An exposed strand edge beside a hydrophobic patch poses a double problem: a binder has to satisfy backbone hydrogen bonds while fitting its side chains around leucine, isoleucine and methionine. Such a site was the target here, on a HicB family antitoxin of a type II toxin-antitoxin system from Sutterella. All structures and binding effects described were computed, and none was measured.

Target sequence: MKYPVLIEMASENGLWRGFAPDFEKLEAEAGTPELLLTELGEVLARRLELLHEAGETEPEPMPLECVPMPESFHDWRLALVEPRGGAEIIYPCDLLRVMGSDALILTCNTPSLSFMGESLEDVKRAMSEGIKAVLETRMKEGKSLSTLLPFPEPIGMRSPDVVLIPVAVL

Starting nanobody: QVQLQESGGGLVQPGGSLRLSCAASGSTISGKSLGWYRQAPGKQREPVAISDRGGSINYAEPVKGRFTISRDNAQNKVYLQMNSLKPEDTAVYYCWLYNRETGRVSWGQGTQVTVSS

Folding the sequences together gives this model.
């Protein structure tokens, strides 16, 4: 089960920080976004173990469109984390129609990628794989993912012209 | 890597004309779907003119009869002739090229067209 988290780089110390809105005071800090997502997954797993031991039920993960907006929404990015599992970064992408056909174009600004296809599922898959390849190349170079993260798109999450693309990291 | 470079934008009075050009490198344009989109401030990018790989040409309704897409395969260039320009044509104009083998769409950097008195 994956839970949404919000992450940002704090300007005062250069550390990445994040929290899971489905839980009270479930938060972490780390030196990179990928380390932060790993730590959030560990903290999440420990919290769920405590709830289980107390005989309490796990919170249902809120839908992405329901995630609350921080005051500085330009600085937060959206992700999904599993308890001691994988993590995905959410990339808002613009969906465009091709005039005179049923074809669709899906465009991501950061990283800069566009794919065309005949079905929404196909362009979503192509985009997810394309972004993942870019992120993997950055990590193999030993470089931070920070410049390849989108800004959160809280307004766009409710637009039919924006598609949210989860991309596995780690 | 495919690169597209637009040129020919600028400021023009209503009723005027502009010719946009898009130079492609890293891929030929022959036999490929390509065209022009535009984006006005605060709006989504919208199609303007499309030339498909089979040679069919489609225009958005607001530009029919005023705009003409063409290509020069020998020079690897795409054109958009824009006549009888209106203030509502004010936008950044992007050319695009589709690579069927990879599923990739390539976009140019855009060229500004401003139609104002």

Numbering is sequential along each chain and follows no antibody scheme. At the start, the binder's CDR3 paired with the target strand from Ser114 to Met116, while framework and CDR2 residues covered target Leu96 to Met99. Each step made swaps in the parent, the best design up to that point.

Step 1, G103S in CDR3, scored below the starting design. Binder Gly103 had shared a backbone hydrogen bond with target Met116, and the serine variant could not be placed reliably. Serine can form the same bond, so the contacts left the loss unexplained.

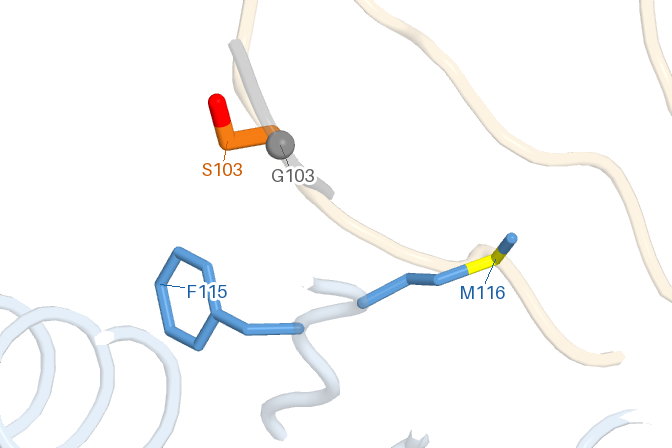
G103S laid onto the parent's pose near target Phe115 and Met116, with the old side chain gray, the new one orange and target residues blue. Throughout, dashed lines are the polar contacts of just the one model drawn; the text counts only contacts that most of the models share.

With N58E in CDR2, step 2, computed binding went up sharply, and the variant became the parent. Asparagine had grazed target Met99; the longer, negatively charged glutamate also brushed Gly100, while binder Ile50 lost its packing against target Val98. Reach or charge may have helped, but such light contacts hardly explained so large a gain.

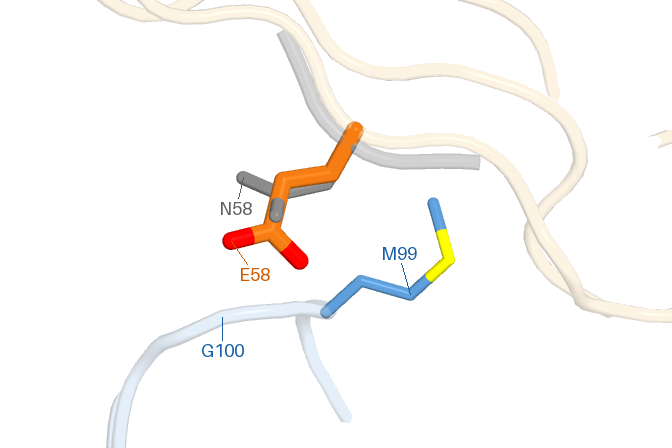
N58E beside target Met99 and Gly100.

Step 3 paired I50V with Y59T in CDR2 and was expected to enhance affinity, so both were kept. The smaller valine still rested on target Met99, which threonine skimmed as tyrosine had. Binder Glu58 now packed against target Gly100. The trimmed side chains may have let CDR2 settle closer to this loop, though neither swap was tested alone.

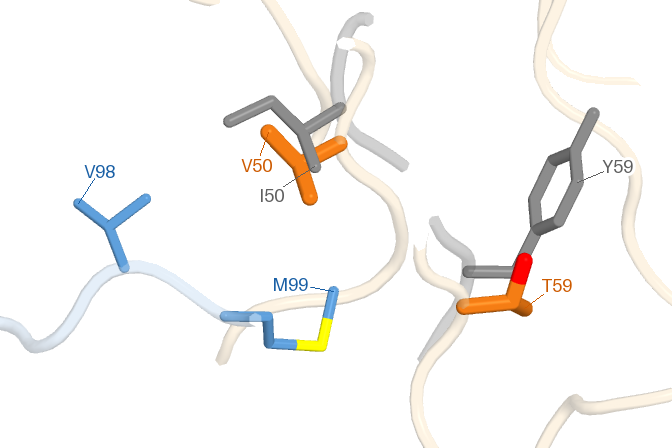
I50V and Y59T near target Val98 and Met99.

V105L in CDR3, step 4, scored far below the parent. Binder Val105 had nestled against target Ile105, Ser114 and Met116 while sharing a backbone hydrogen bond with Ser114. With leucine, no dependable binding mode emerged. Both residues are hydrophobic, so shape was the likely issue: valine is shorter, and its beta branching suits a strand.

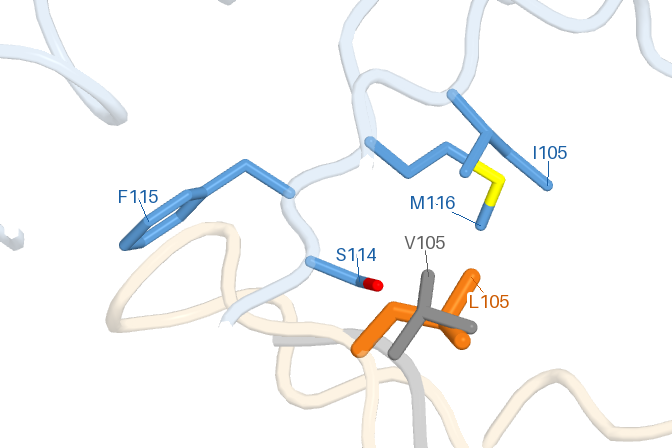
V105L among target Ile105, Ser114, Phe115 and Met116.

In step 5, R104N, computed binding went down. The long arginine side chain in CDR3 had lain against target Phe115, whereas asparagine only brushed that residue and Ser114. A short amide probably covered too little of the aromatic ring, and arginine stayed.

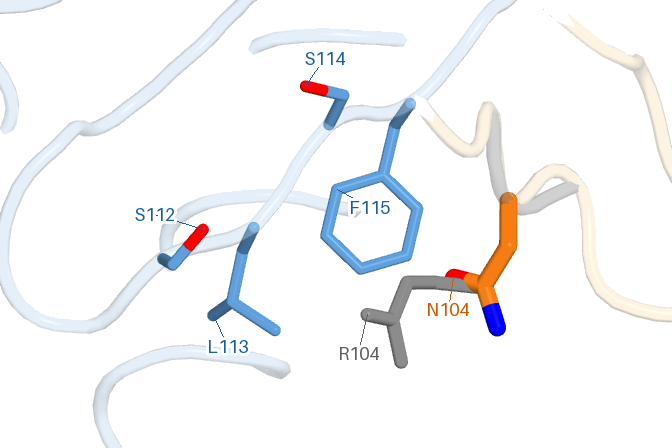
R104N alongside target Ser112 to Phe115.

Step 6 combined V50L, T59I and V105W and was expected to reduce affinity greatly. In the parent, the two CDR2 residues had met target Met99, and Val105 had sat against the target strand. The variant had no trustworthy placement. Crowding by tryptophan would fit step 4, although the CDR2 swaps could have contributed.

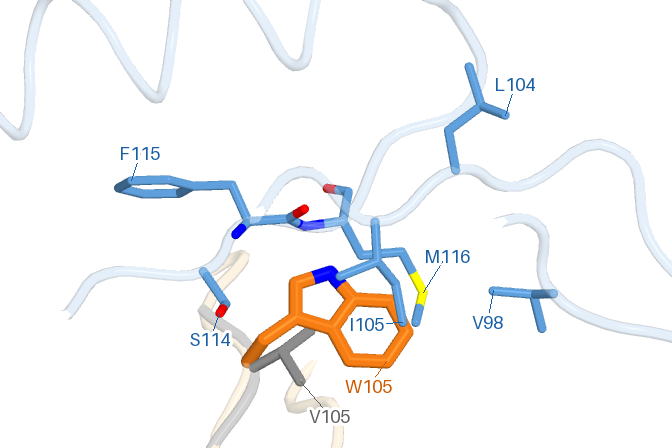
V105W overlaid on the parent's pose, near target Val98, Ile105, Ser114 and Met116.

I57L, Y98F and G103R made up step 7, which scored far below the parent. Binder residue 57 in CDR2 had no lasting contact before or after. In CDR3, phenylalanine kept the packing on target Met116, and arginine kept the backbone bond to it. The visible loss lay elsewhere, between binder Glu58 and target Gly100, and could not be traced to one swap.

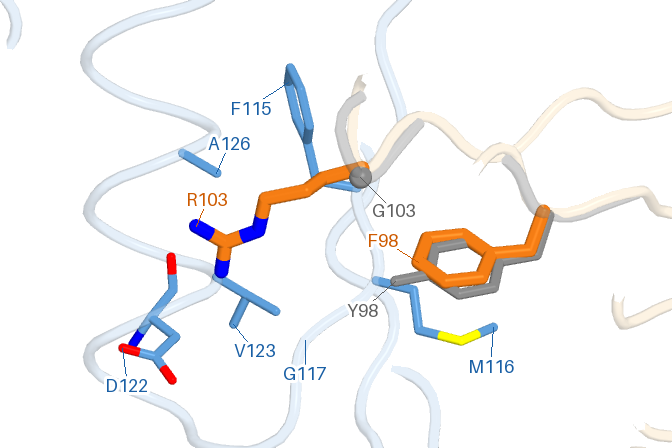
G103R and Y98F with target residues including Phe115, Met116 and Asp122.

Step 8, E58Q, sent computed binding steeply down. Binder Glu58 had lain against target Met99 and Gly100, and with glutamine the complex became uncertain. Because glutamine is nearly the same size but neutral, the result suggested that the negative charge mattered, although the contacts showed no positive partner for it.

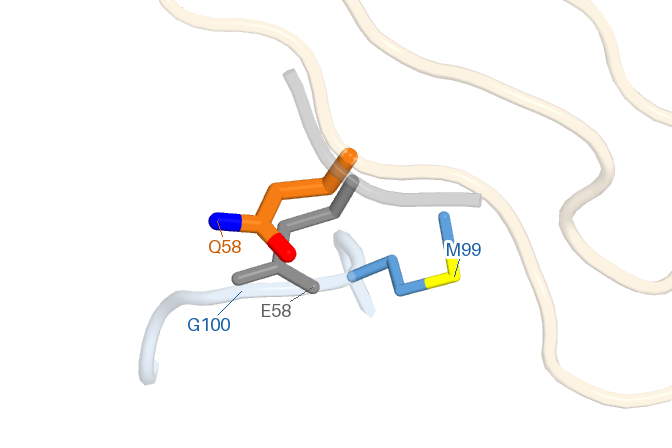
E58Q next to target Met99 and Gly100.

The CDR3 pair W96I and Y98F, step 9, scored below the parent. Binder Trp96 had covered target Met116, but isoleucine only grazed target Ile105. Phe98 spread across target Val98, Ile105 and Met116, while binder Tyr37, Glu58 and Trp107 lost their packing on target Leu96, Gly100 and Ile105, respectively. Removing the broad indole may have loosened the wider interface.

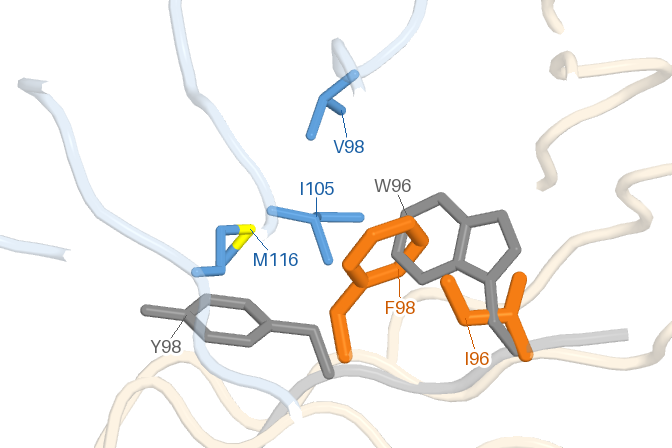
W96I and Y98F facing target Val98, Ile105 and Met116.

Step 10 brought T59Y, Y98F and R100E, and computed binding went up, so all three entered the parent. The restored Tyr59 touched target Met99 lightly, as threonine had. Phe98 stayed on target Met116, where a ring without a hydroxyl could suit the nonpolar surroundings. Binder residue 100 in CDR3 made no stable contact with either charge, so any effect there was presumably indirect or electrostatic. The credit could not be divided among the swaps.

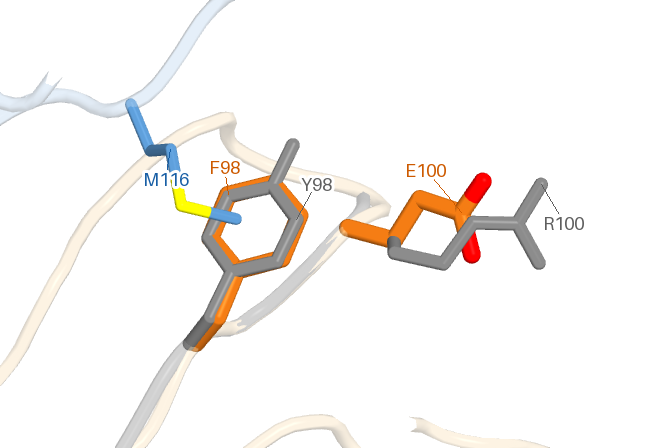
Y98F and R100E shown with target Met116.

N99D, step 11, left computed binding essentially unchanged and was not kept. Neither asparagine nor aspartate engaged the target steadily from this CDR3 position, which was consistent with the added charge making little difference.

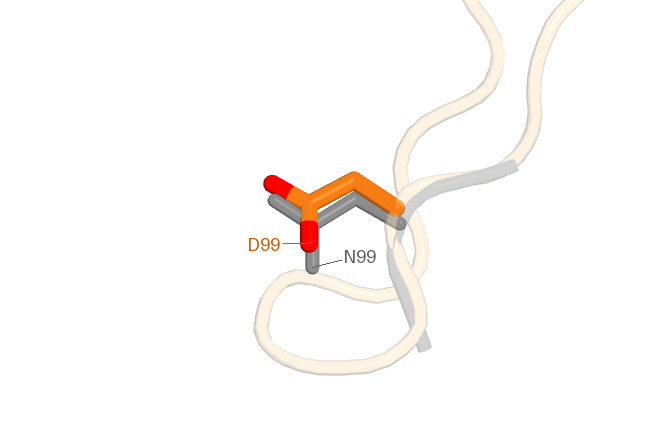
N99D, with no target residue near enough to be drawn.

Step 12, with Y59S, G103M and V105Y, scored far below the parent. The light touch of binder Tyr59 on target Met99 and the CDR3 backbone bonds to target Met116 and Ser114 gave way to an unreliable model. A bulky ring in place of Val105 was a plausible cause, but it was not isolated.

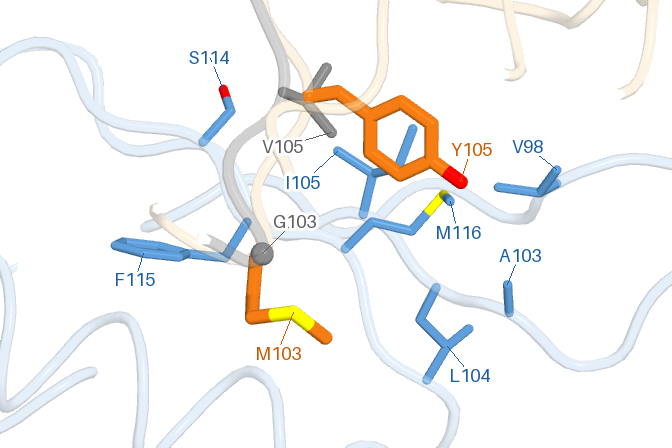
V105Y and G103M superposed on the parent's pose, near target Ile105, Ser114, Phe115 and Met116.

In step 13, G54D with G103K scored about level with the parent, which was retained. Binder residue 54 in CDR2 still had no steady partner, and Lys103 preserved the backbone bond to target Met116. Framework Gln44 gained a hydrogen bond to the backbone of target Leu95 and packing on Leu96, with no net predicted benefit. Glycine was therefore not indispensable at position 103, at least alongside Asp54.

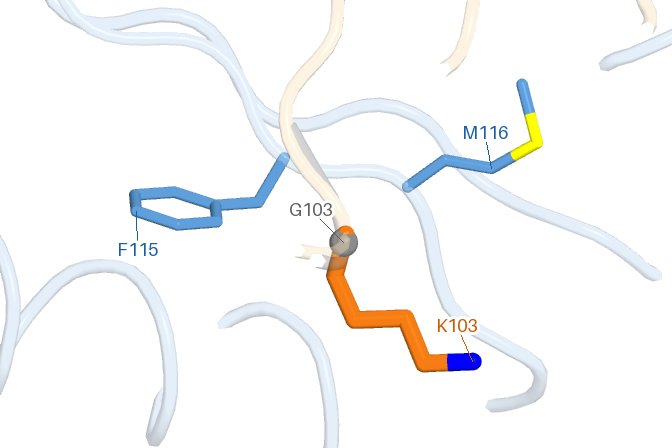
G103K beside target Phe115 and Met116.

Step 14, Y59K with T102I, was expected to reduce affinity. Lysine skimmed target Met99 much as tyrosine had, while isoleucine in CDR3 lost threonine's faint contact with target Phe115. A positive charge beside binder Glu58 might have been unfavorable, but these small contact changes did not settle the cause.

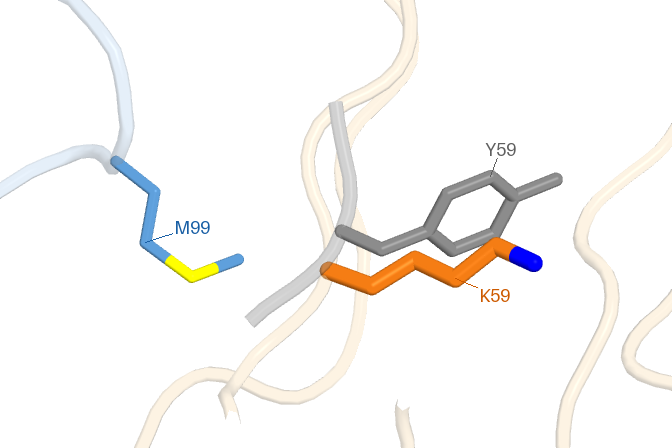
Y59K near target Met99.

After E58F and G103H in step 15, computed binding went far down. The parent's packing on target Gly100 and backbone bond to Met116 could not be followed, because the variant had no reliable placement. Losing the carboxylate at binder position 58 would fit step 8, though histidine may have shared the blame.

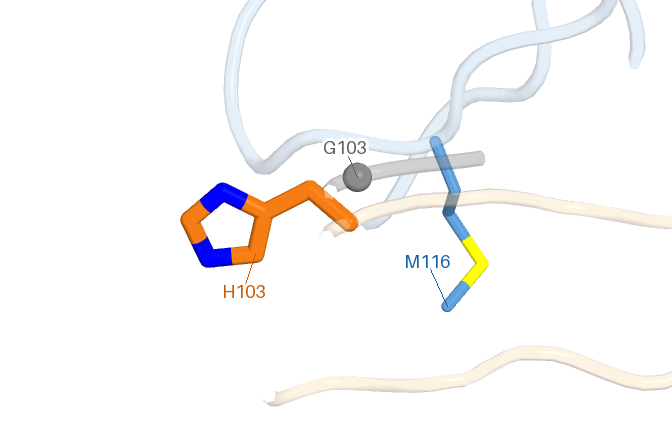
G103H laid onto the parent's pose beside target Met116.

Step 16 introduced E58P and F98Y and scored far below the parent. Proline lay against target Met99 and Gly100, and tyrosine kept the ring contact with Met116. However, the binder shifted, and its Arg45 and Val50 lost their packing on target Leu96 and Met99, respectively. Touching the loop was apparently not enough; proline removes the charge and restricts the backbone, and either could have mattered.

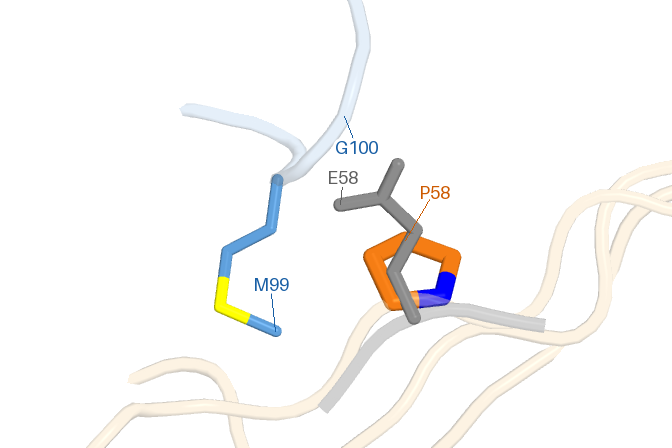
E58P with target Met99 and Gly100.

G103I, R104Y and V105Y, step 17, were together expected to reduce affinity severely. They replaced the whole CDR3 stretch that had paired with target Ser114 to Met116, and no credible binding mode remained. As in every other replacement of binder Val105, a larger side chain came with a large loss, though the neighboring swaps may have added to it.

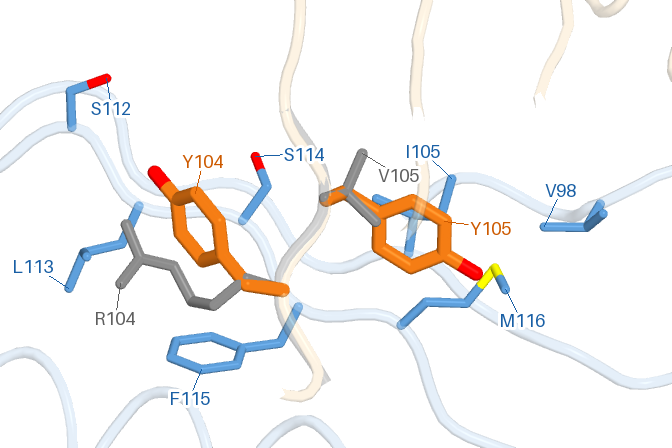
V105Y and R104Y overlaid on the parent's pose, near target Val98, Ile105 and Ser112 to Met116.

Step 18, S56T, made no appreciable difference to computed binding, and the parent stood. Neither side chain at this CDR2 position held a contact with the target, so the extra methyl group probably had nothing to cover.

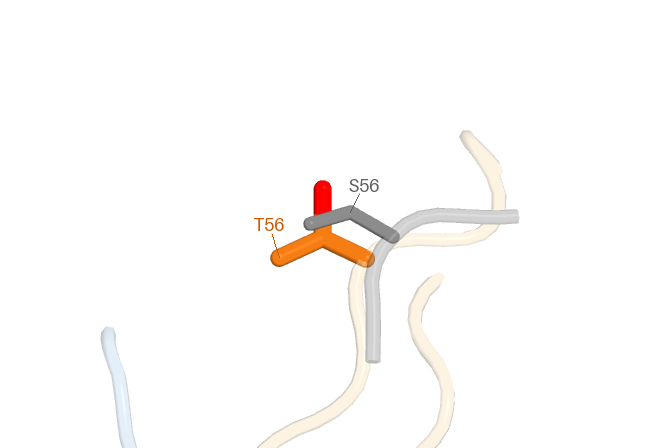
S56T, with no target residue close enough to show.

The best design overall came from step 10 and differed from the start by I50V, N58E, Y98F and R100E. It scored far above the starting nanobody, and its interface was predicted with moderate confidence.

Final sequence: QVQLQESGGGLVQPGGSLRLSCAASGSTISGKSLGWYRQAPGKQREPVAVSDRGGSIEYAEPVKGRFTISRDNAQNKVYLQMNSLKPEDTAVYYCWLFNEETGRVSWGQGTQVTVSS

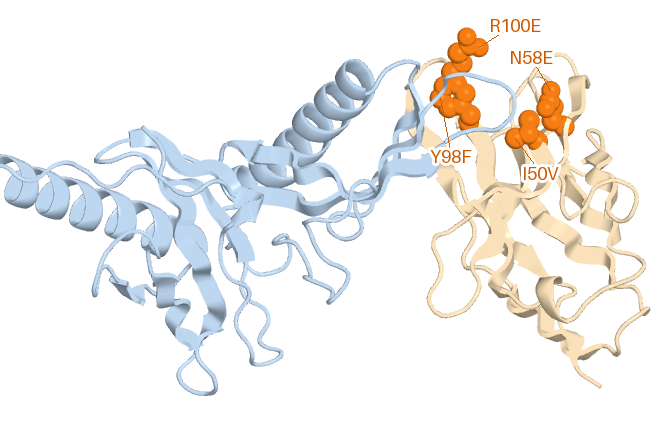
The whole final complex, with the target pale blue, the binder pale orange and side chains that differ from the start as orange spheres.

The predictions favored a binder whose CDR3 pairs with the target strand through backbone bonds from positions 103 and 105. They preferred a compact valine at 105, a long arginine at 104 over target Phe115, and aromatic Trp96 and Phe98 against target Met116. In CDR2, they favored negatively charged Glu58 beside target Gly100, with a small hydrophobic residue at 50 on target Met99. Framework Tyr37, Arg45 and Trp107 around target Leu96, Pro47 on target Met99 and Gln44 on target Asp161 completed the interface, but were never varied.

The clearest changes to avoid were enlarging binder Val105 and replacing Glu58, even with glutamine. Shortening Arg104 was also disfavored, as was, less certainly, shrinking Trp96. Glycine remained the safest choice at 103, although lysine was tolerated in one pairing, and the swaps tried at the non-contacting positions 54, 56 and 99 brought no predicted gain.